Designing an antibody Fv against an MqsA family antitoxin

The target is an MqsA family antitoxin from a type II toxin-antitoxin system of Chloroflexota. Its binding site lies mostly on β-strands, where hydrophobic side chains and accessible backbone sit among charged residues.

Target sequence: MICIICRQTDLIDGFTSIPLERDEFRLLIRNIPAQVCPNCGEAIVDEVAAIRLLDKAESIFEQGVMEGTHEY

Starting Fv: VH: EVHLLESGGNLVQPGGSLRLSCAASGFTFSNSAMSWVRQAPGKGLEWVSGVLGYGGFTDYADAVKGRFTITRDNSKNTLYLQMNSLRAEDTAIYYCAKDFGGGGYDGFGSWGQGTLVTVSS VL: DIQMTQSPSSLSASVGDRVTITCQASQDISNYLAWYQQKPGKAPELRIYDASKLQTGVPSRFSGSGSGTDFTFTISSLQPEDIATYYCQQYDFTTLTFGPGTKVDIK

Modelled complex:
């Protein structure tokens, strides 16, 4: 699938990082599976990965961890 | 192709203000973490401020907290640095940098050519 | 803020020599460390990320290792085009810090 942003190249399998914030909590989740544009860096996370990401983040929030970088 | 172009560097007096701009193209600006990194003449690199992608948070090095404000305008694909209460030690080349790996910090994969700020009486 | 140190501050070596630069963090940063090369008059260029991963297009003579607080950058066989200043940089979350740099020259 060609990148819909830059229209220069196809997306490839890769990873992205997404910051998540709720109230005073500041998290960065790294190594999220995504389709990535090697030209412009556009990343598309599918529904399965998005659900797991949100479940991971909720678990971290429930543990009371205020800030940090976490792996998917 | 990722392209970053800084502008707004100038000679200013101590206590003065200056606003730097970085025009960005070739990527989804709103998804990317962006930073300002400065280098005083003959000195090393110093991270100044950054803003995460996906509407994420901003942060500042201690040396500039309260004086500098980073903002991003996703509609114009432009990163800004408002610098107030400038001091002689703020004299540096200011680089705009784009993070390699996405919305968080994974390393600065793309850099502009820099814009020179000189703070002198 | 997390403080970063580098050793040595400068070095001279012959073409073909193995060059090793170390970087230390004031606290555990896991593997969230990058190495940059900066040639005179140029912007820095990313060489290594996540302590040990080569950026695309970087020659295989460059490598990185370490985790926690102690990190190493190695050029296995120094080439003339490797004359530069090398910086480590931590990115363990909200604030970022560069090391002071290591200047590499050819003797």
């Amino acid at each position: 699938m060609i990148c819909i942003i830059c229209r220069q190249t196809d997306l490839i399998d890769g990873f992205t990082s997404i910051p998540l914030e709720r109230d005073e909590f500041r998290l960065l989740i790294r190594n999220i599976p995504a389709q990535v544009c090697p030209n412009c860096g556009e990343a598309i996370v599918d529904e399965v990965a998005a659900i797991r990401l949100l479940d991971k983040a909720e678990s971290i929030f429930e543990q009371g961890v205020m800030e940090g970088t976490h792996e998917y | 192709e990722v392209h970053l172009l800084e502008s707004g560097g100038n000679l200013v007096q101590p206590g003065g203000s200056l606003r730097l701009s970085c025009a960005a193209s070739g990527f989804t600006f709103s998804n990317s973490a962006m930073s300002w990194v400065r280098q005083a003449p003959g000195k090393g690199l110093e991270w100044v401020s950054g803003v995460l992608g996906y509407g994420g948070f901003t942060d500042y090095a201690d040396a500039v907290k309260g004086r500098f404000t980073i903002t991003r305008d996703n509609s114009k694909n432009t990163l800004y640095l408002q610098m107030n209460s400038l001091r002689a030690e703020d004299t540096a080349i200011y680089y705009c940098a784009k993070d390699f790996g996405g919305g968080g910090y994974d390393g600065f994969g793309s850099w502009g050519q820099g814009t020179l700020v000189t703070v002198s009486s | 803020d997390i403080q970063m140190t580098q050793s040595p501050s400068s070095l001279s070596a012959s073409v073909g020599d193995r060059v090793t630069i170390t970087c230390q963090a004031s606290q555990d940063i896991s593997n969230y460390l990058a190495w940059y090369q900066q040639k005179p008059g140029k912007a820095p260029e990313l060489r290594i990320y996540d302590a040990s991963k080569l950026q695309t297009g970087v020659p295989s003579r460059f490598s990185g290792s370490g985790s926690g607080t102690d990190f190493t950058f190695t050029i296995s066989s120094l080439q003339p085009e490797d004359i530069a200043t090398y910086y480590c940089q931590q990115y363990d979350f909200t604030t970022l810090t560069f090391g002071p740099g290591t200047k590499v020259d050819i003797k």

All structures and binding outcomes here are computed predictions, not laboratory measurements. Binder residues carry H: for the heavy chain or L: for the light chain, and target residues have no prefix. Numbering is sequential along each chain and follows no antibody scheme.

In the starting model, CDR-H2 covers Ile18, Pro19 and Arg26, while CDR-H3 hydrogen-bonds to Ser17 and forms a salt bridge with Arg30. CDR-H1 reaches Glu42. The light chain meets both arginines, the leucines between them and the target's C-terminal strand.

1. L:F93Y is predicted to be tolerated, and the starting design remains the current lead. In CDR-L3, L:Phe93 lies against Arg26, Leu27, Leu28, Glu67 and Gly68, whereas the tyrosine, with its added hydroxyl, keeps only Gly68. The contacts do not explain why this loss costs so little.

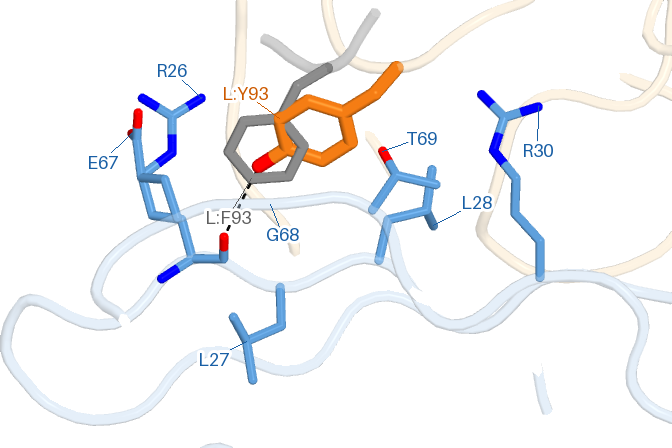
L:F93Y near Arg26, Leu28 and Gly68, with the old side chain in gray, the new one in orange and target residues in blue. The close-ups each come from a single predicted structure, whose polar contacts are dashed; the text counts only contacts that most of the models share.

2. With H:G53Y, predicted affinity falls. H:Gly53 in CDR-H2 only grazes Pro19, and the tyrosine design cannot be placed reliably on the target. The loop may lack room for a ring, or it may need a backbone conformation that glycine adopts more easily.

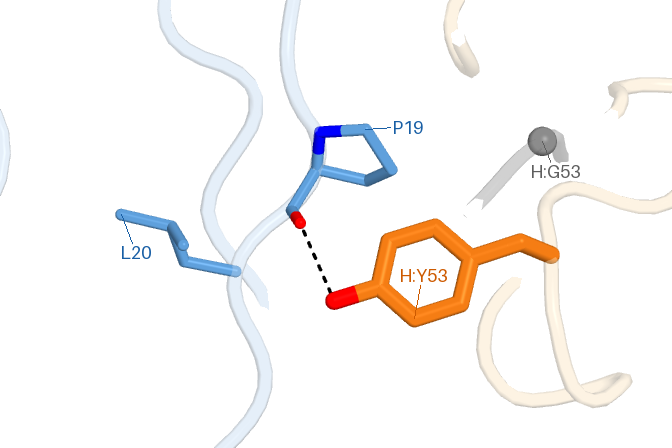
H:G53Y beside target residues Pro19 and Leu20.

3. H:G103T/L:T94E is disfavored by the calculation. In the current lead, H:Gly103 of CDR-H3 forms a main-chain hydrogen bond with the backbone of Ser17, and L:Thr94 of CDR-L3 rests against Arg26. The new design's binding geometry is uncertain. A branched threonine could disturb the backbone pairing, but neither edit can be blamed alone.

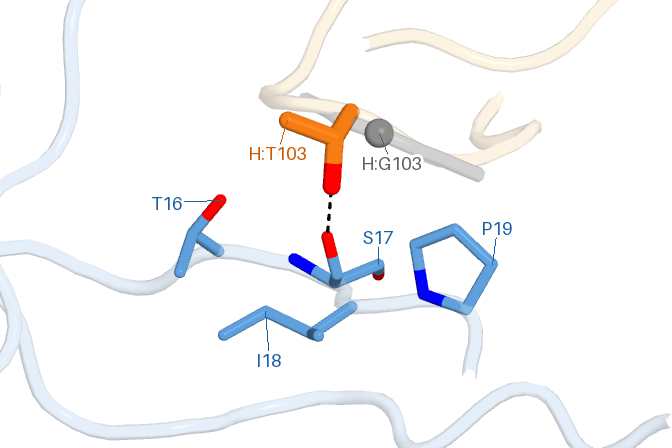
H:G103T with the target stretch from Thr16 to Pro19.

4. L:Y32L leaves predicted affinity about the same and is not kept. L:Tyr32 in CDR-L1 contacts Arg30 and Thr69 and hydrogen-bonds to Glu71. Leucine retains only the packing against Arg30, which suggests that the ring and its hydroxyl add little here.

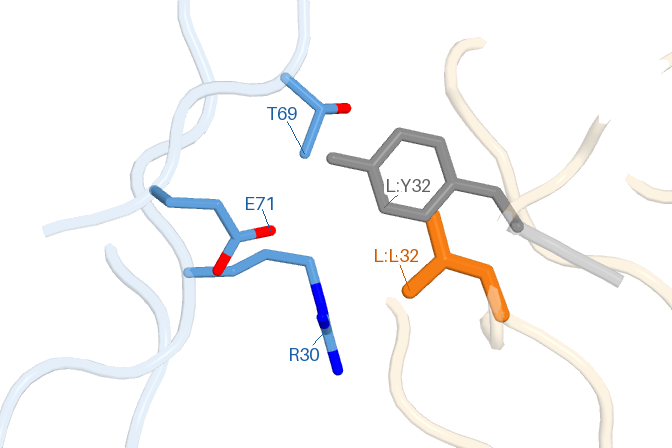
L:Y32L with Arg30, Thr69 and Glu71.

5. H:F100R is predicted to be advantageous, and this design becomes the current lead. H:Phe100 in CDR-H3 has no consistent target contact, and the arginine merely brushes Gly41. Elsewhere, H:Tyr105 gains a backbone hydrogen bond to Arg30, while L:Phe93 loses Leu27. With so little direct contact, the benefit may come from a shift in the loop or from adding positive charge near a target that is acidic overall.

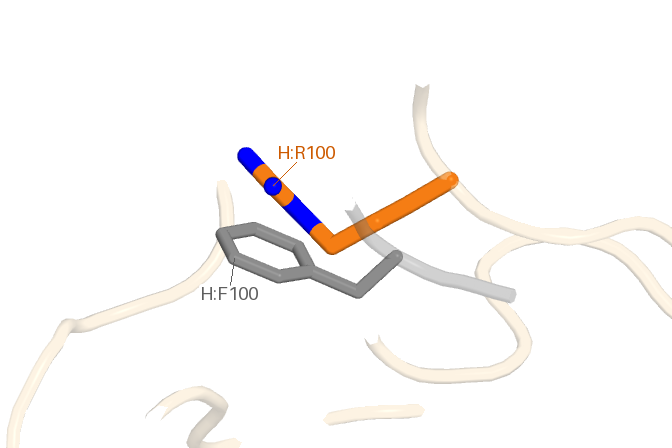
H:F100R, with no target residue near enough to be drawn.

6. L:D50E is neutral by the score, so the aspartate stays. In the current lead, L:Asp50 of CDR-L2 no longer holds its initial salt bridge to Arg30. The longer glutamate restores the bridge and lies against that arginine. H:Gly101 also gains hydrogen bonds to Ser17, while H:Val2 loses contact with Cys40. The cost of stripping water from polar groups may offset the new bonds.

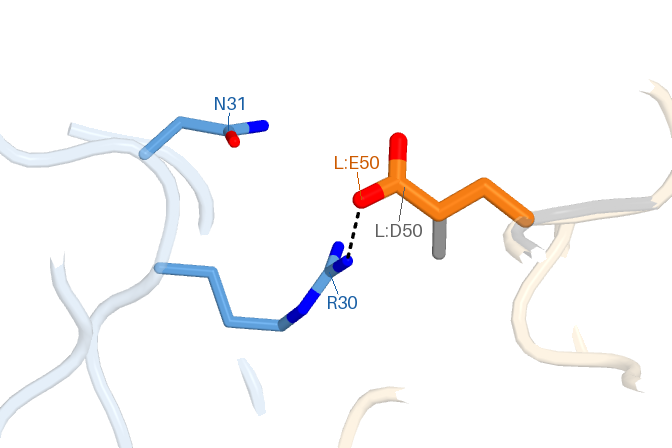
L:D50E near Arg30 and Asn31, with the old binder superposed on the new pose.

7. H:G104L is predicted to be severely damaging. H:Gly104 in CDR-H3 hydrogen-bonds to Ser17 through its backbone, and the leucine design yields no dependable model of the complex. Where a loop runs this close to a target strand, a bulky side chain probably cannot fit without displacing it.

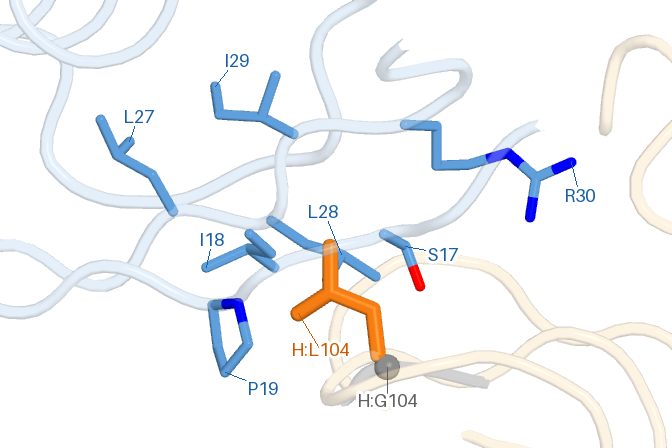
H:G104L laid onto the earlier design's pose, near Ser17 to Pro19 and Leu27 to Arg30.

8. H:T28E is predicted to be tolerated but is not carried forward. H:Thr28 in CDR-H1 hydrogen-bonds to Glu42, and glutamate replaces that bond with two negative charges close together. H:Asn31 picks up a hydrogen bond to Glu42, which may compensate.

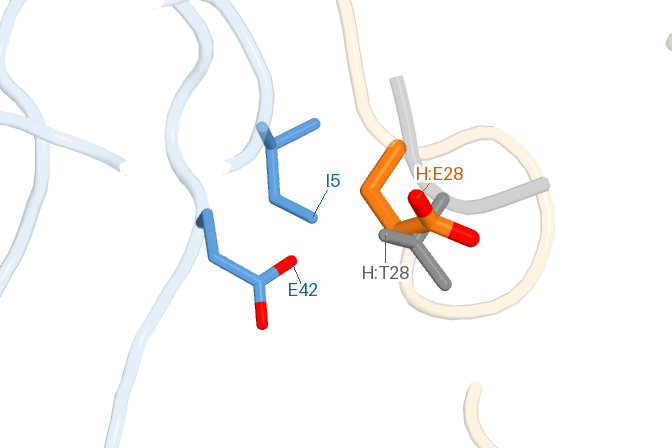
H:T28E with Ile5 and Glu42.

9. With H:G103R/L:Y91R, the modelled interaction gets weaker. Beforehand, H:Gly103 pairs with the Ser17 backbone and L:Tyr91 of CDR-L3 leans on Arg30; afterward, the pose is too uncertain to interpret. An arginine next to Arg30 could be repelled. This design and design 3 both remove H:Gly103, which hints that the glycine matters, although neither isolates it.

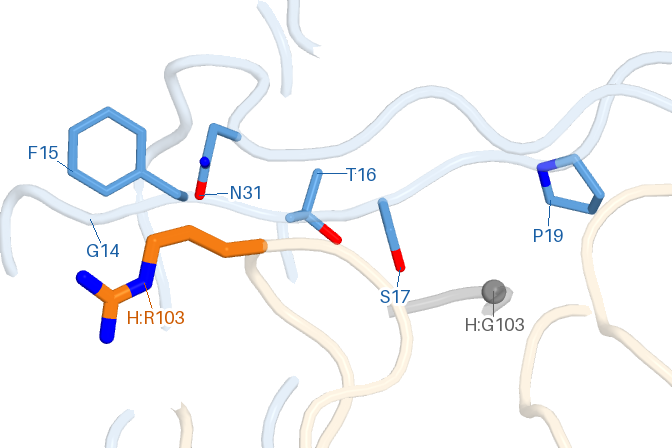
H:G103R placed on the earlier design's pose, near Phe15, Thr16, Ser17 and Pro19.

10. H:G53N/H:T58S is inferior by the score. The original CDR-H2 residues make only glancing contacts, H:Gly53 with Pro19 and H:Thr58 with Arg26, and the edited Fv has no well-defined placement. Taken with design 2, this fits a need for glycine at H:53, though the serine may contribute.

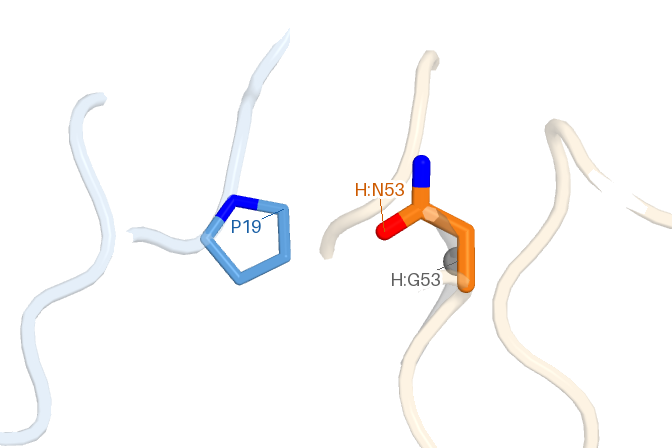
H:G53N overlaid on the earlier design's pose, beside Pro19.

11. With H:G56A/H:D106E, predicted affinity rises, and both edits join H:F100R in the current lead. In CDR-H2, H:Gly56 scarcely reaches Pro19 and Glu21, whereas alanine settles against Pro19, as H:Tyr54 now does too. In CDR-H3, glutamate keeps the aspartate's salt bridge to Arg30 but drops its hydrogen bond to Ser17. H:Gly101 gains backbone hydrogen bonds to Ser17, and H:Tyr105 loses its bond to Arg30. Fuller nonpolar cover of the proline is a plausible cause, but the two edits cannot be separated.

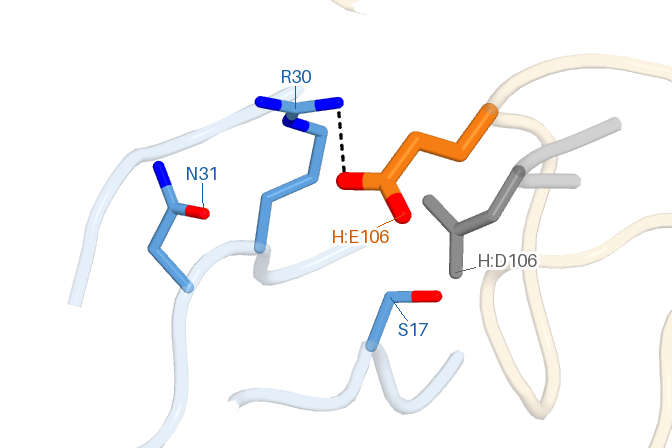
H:D106E with Ser17, Arg30 and Asn31.

12. H:D59F is strongly disfavored by the calculation. H:Asp59 in CDR-H2 forms a salt bridge with Arg26. Phenylalanine still touches the arginine but offers no opposite charge, and the bonds from H:Gly101 to Ser17 also disappear. Packing appears to be a poor substitute for this ion pair.

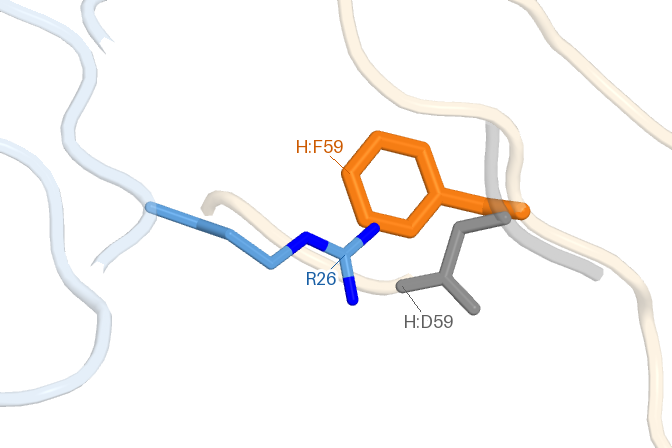
H:D59F next to Arg26.

13. H:Y54Q weakens the modelled interaction. H:Tyr54 in CDR-H2 sits against Pro19, while glutamine finds no lasting contact, and H:Gly101 again loses its bonds to Ser17. Aromatic rings pack well against proline, and a flexible polar side chain probably cannot supply the same surface.

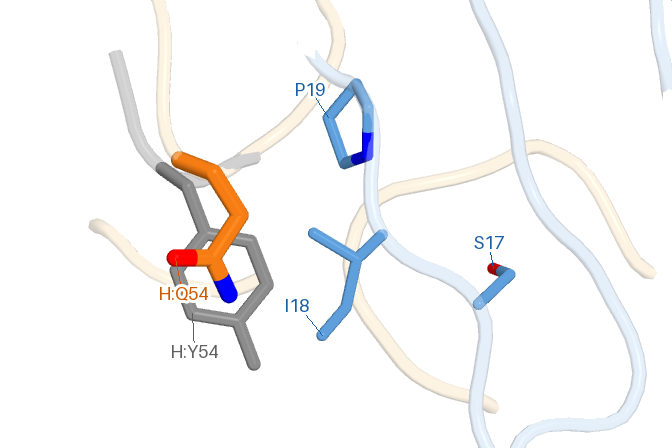
H:Y54Q with Ser17, Ile18 and Pro19.

14. With H:G101V, predicted affinity rises sharply, and the design becomes the current lead. H:Gly101 in CDR-H3 bonds to Ser17 through its backbone, whereas valine nestles against Val36 and Gly41. H:Gly102 gains a main-chain hydrogen bond with the Gly41 backbone, and H:Glu106 now touches and hydrogen-bonds to Ser17. The valine seems to anchor the loop on an additional nonpolar patch while its neighbors keep Ser17 engaged.

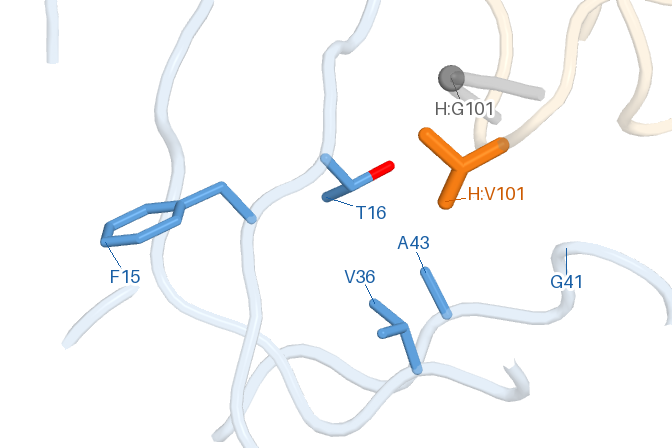
H:G101V near Phe15, Val36, Gly41 and Ala43, with the old binder superposed on the new pose.

15. H:Y105W makes no appreciable difference to predicted affinity and is not adopted. H:Tyr105 in CDR-H3 has a backbone hydrogen bond to Arg30 in the current lead, and tryptophan instead contacts Leu28. The hydrophobic contact may roughly balance the lost bond.

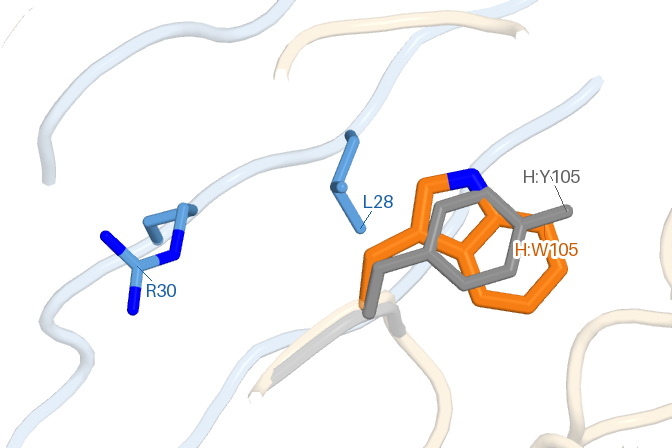
H:Y105W with Leu28 and Arg30.

The best design overall is design 14, which carries H:G56A/H:F100R/H:G101V/H:D106E and an unchanged light chain. It is far superior to the starting Fv by the score, and its interface is modelled with confidence.

Final Fv: VH: EVHLLESGGNLVQPGGSLRLSCAASGFTFSNSAMSWVRQAPGKGLEWVSGVLGYGAFTDYADAVKGRFTITRDNSKNTLYLQMNSLRAEDTAIYYCAKDRVGGGYEGFGSWGQGTLVTVSS VL: DIQMTQSPSSLSASVGDRVTITCQASQDISNYLAWYQQKPGKAPELRIYDASKLQTGVPSRFSGSGSGTDFTFTISSLQPEDIATYYCQQYDFTTLTFGPGTKVDIK

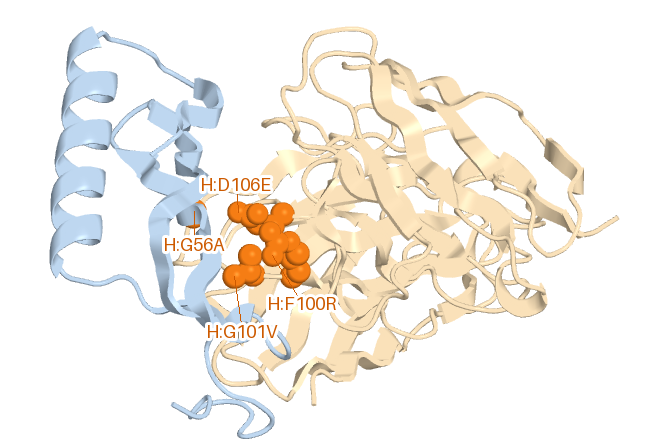
The whole final complex, with the target in pale blue, the binder in pale orange and the side chains that differ from the start as orange spheres.

Against this target, the predictions favor a CDR-H3 that combines a compact hydrophobic anchor with close backbone contact. Valine at H:101 meets Val36 and Gly41, and the glycines at H:102 to H:104 hydrogen-bond to Gly41 and Ser17. Arginine is preferred to phenylalanine at H:100, for reasons the contacts leave unclear. Glutamate at H:106 engages Ser17 in the final model, although it is tested only together with alanine at H:56.

In CDR-H2, the calculation favors nonpolar and aromatic cover for Pro19, supplied by H:Leu52, H:Tyr54, H:Ala56 and H:Phe57, along with an acidic side chain at H:59 facing Arg26. Positions H:28, H:105, L:32, L:50 and L:93 look more permissive, each accepting the one replacement tried without a predicted gain.

The predictions argue most strongly against bulk at H:104 and loss of the charge at H:59. They also disfavor trading the ring at H:54 for a polar side chain, replacing H:Gly53 and, on the evidence of paired edits only, replacing H:Gly103. Each glycine therefore needs separate judgment: an added side chain is favored where it finds a nonpolar surface to rest on, and glycine is favored where the loop appears to need a close approach or a flexible backbone.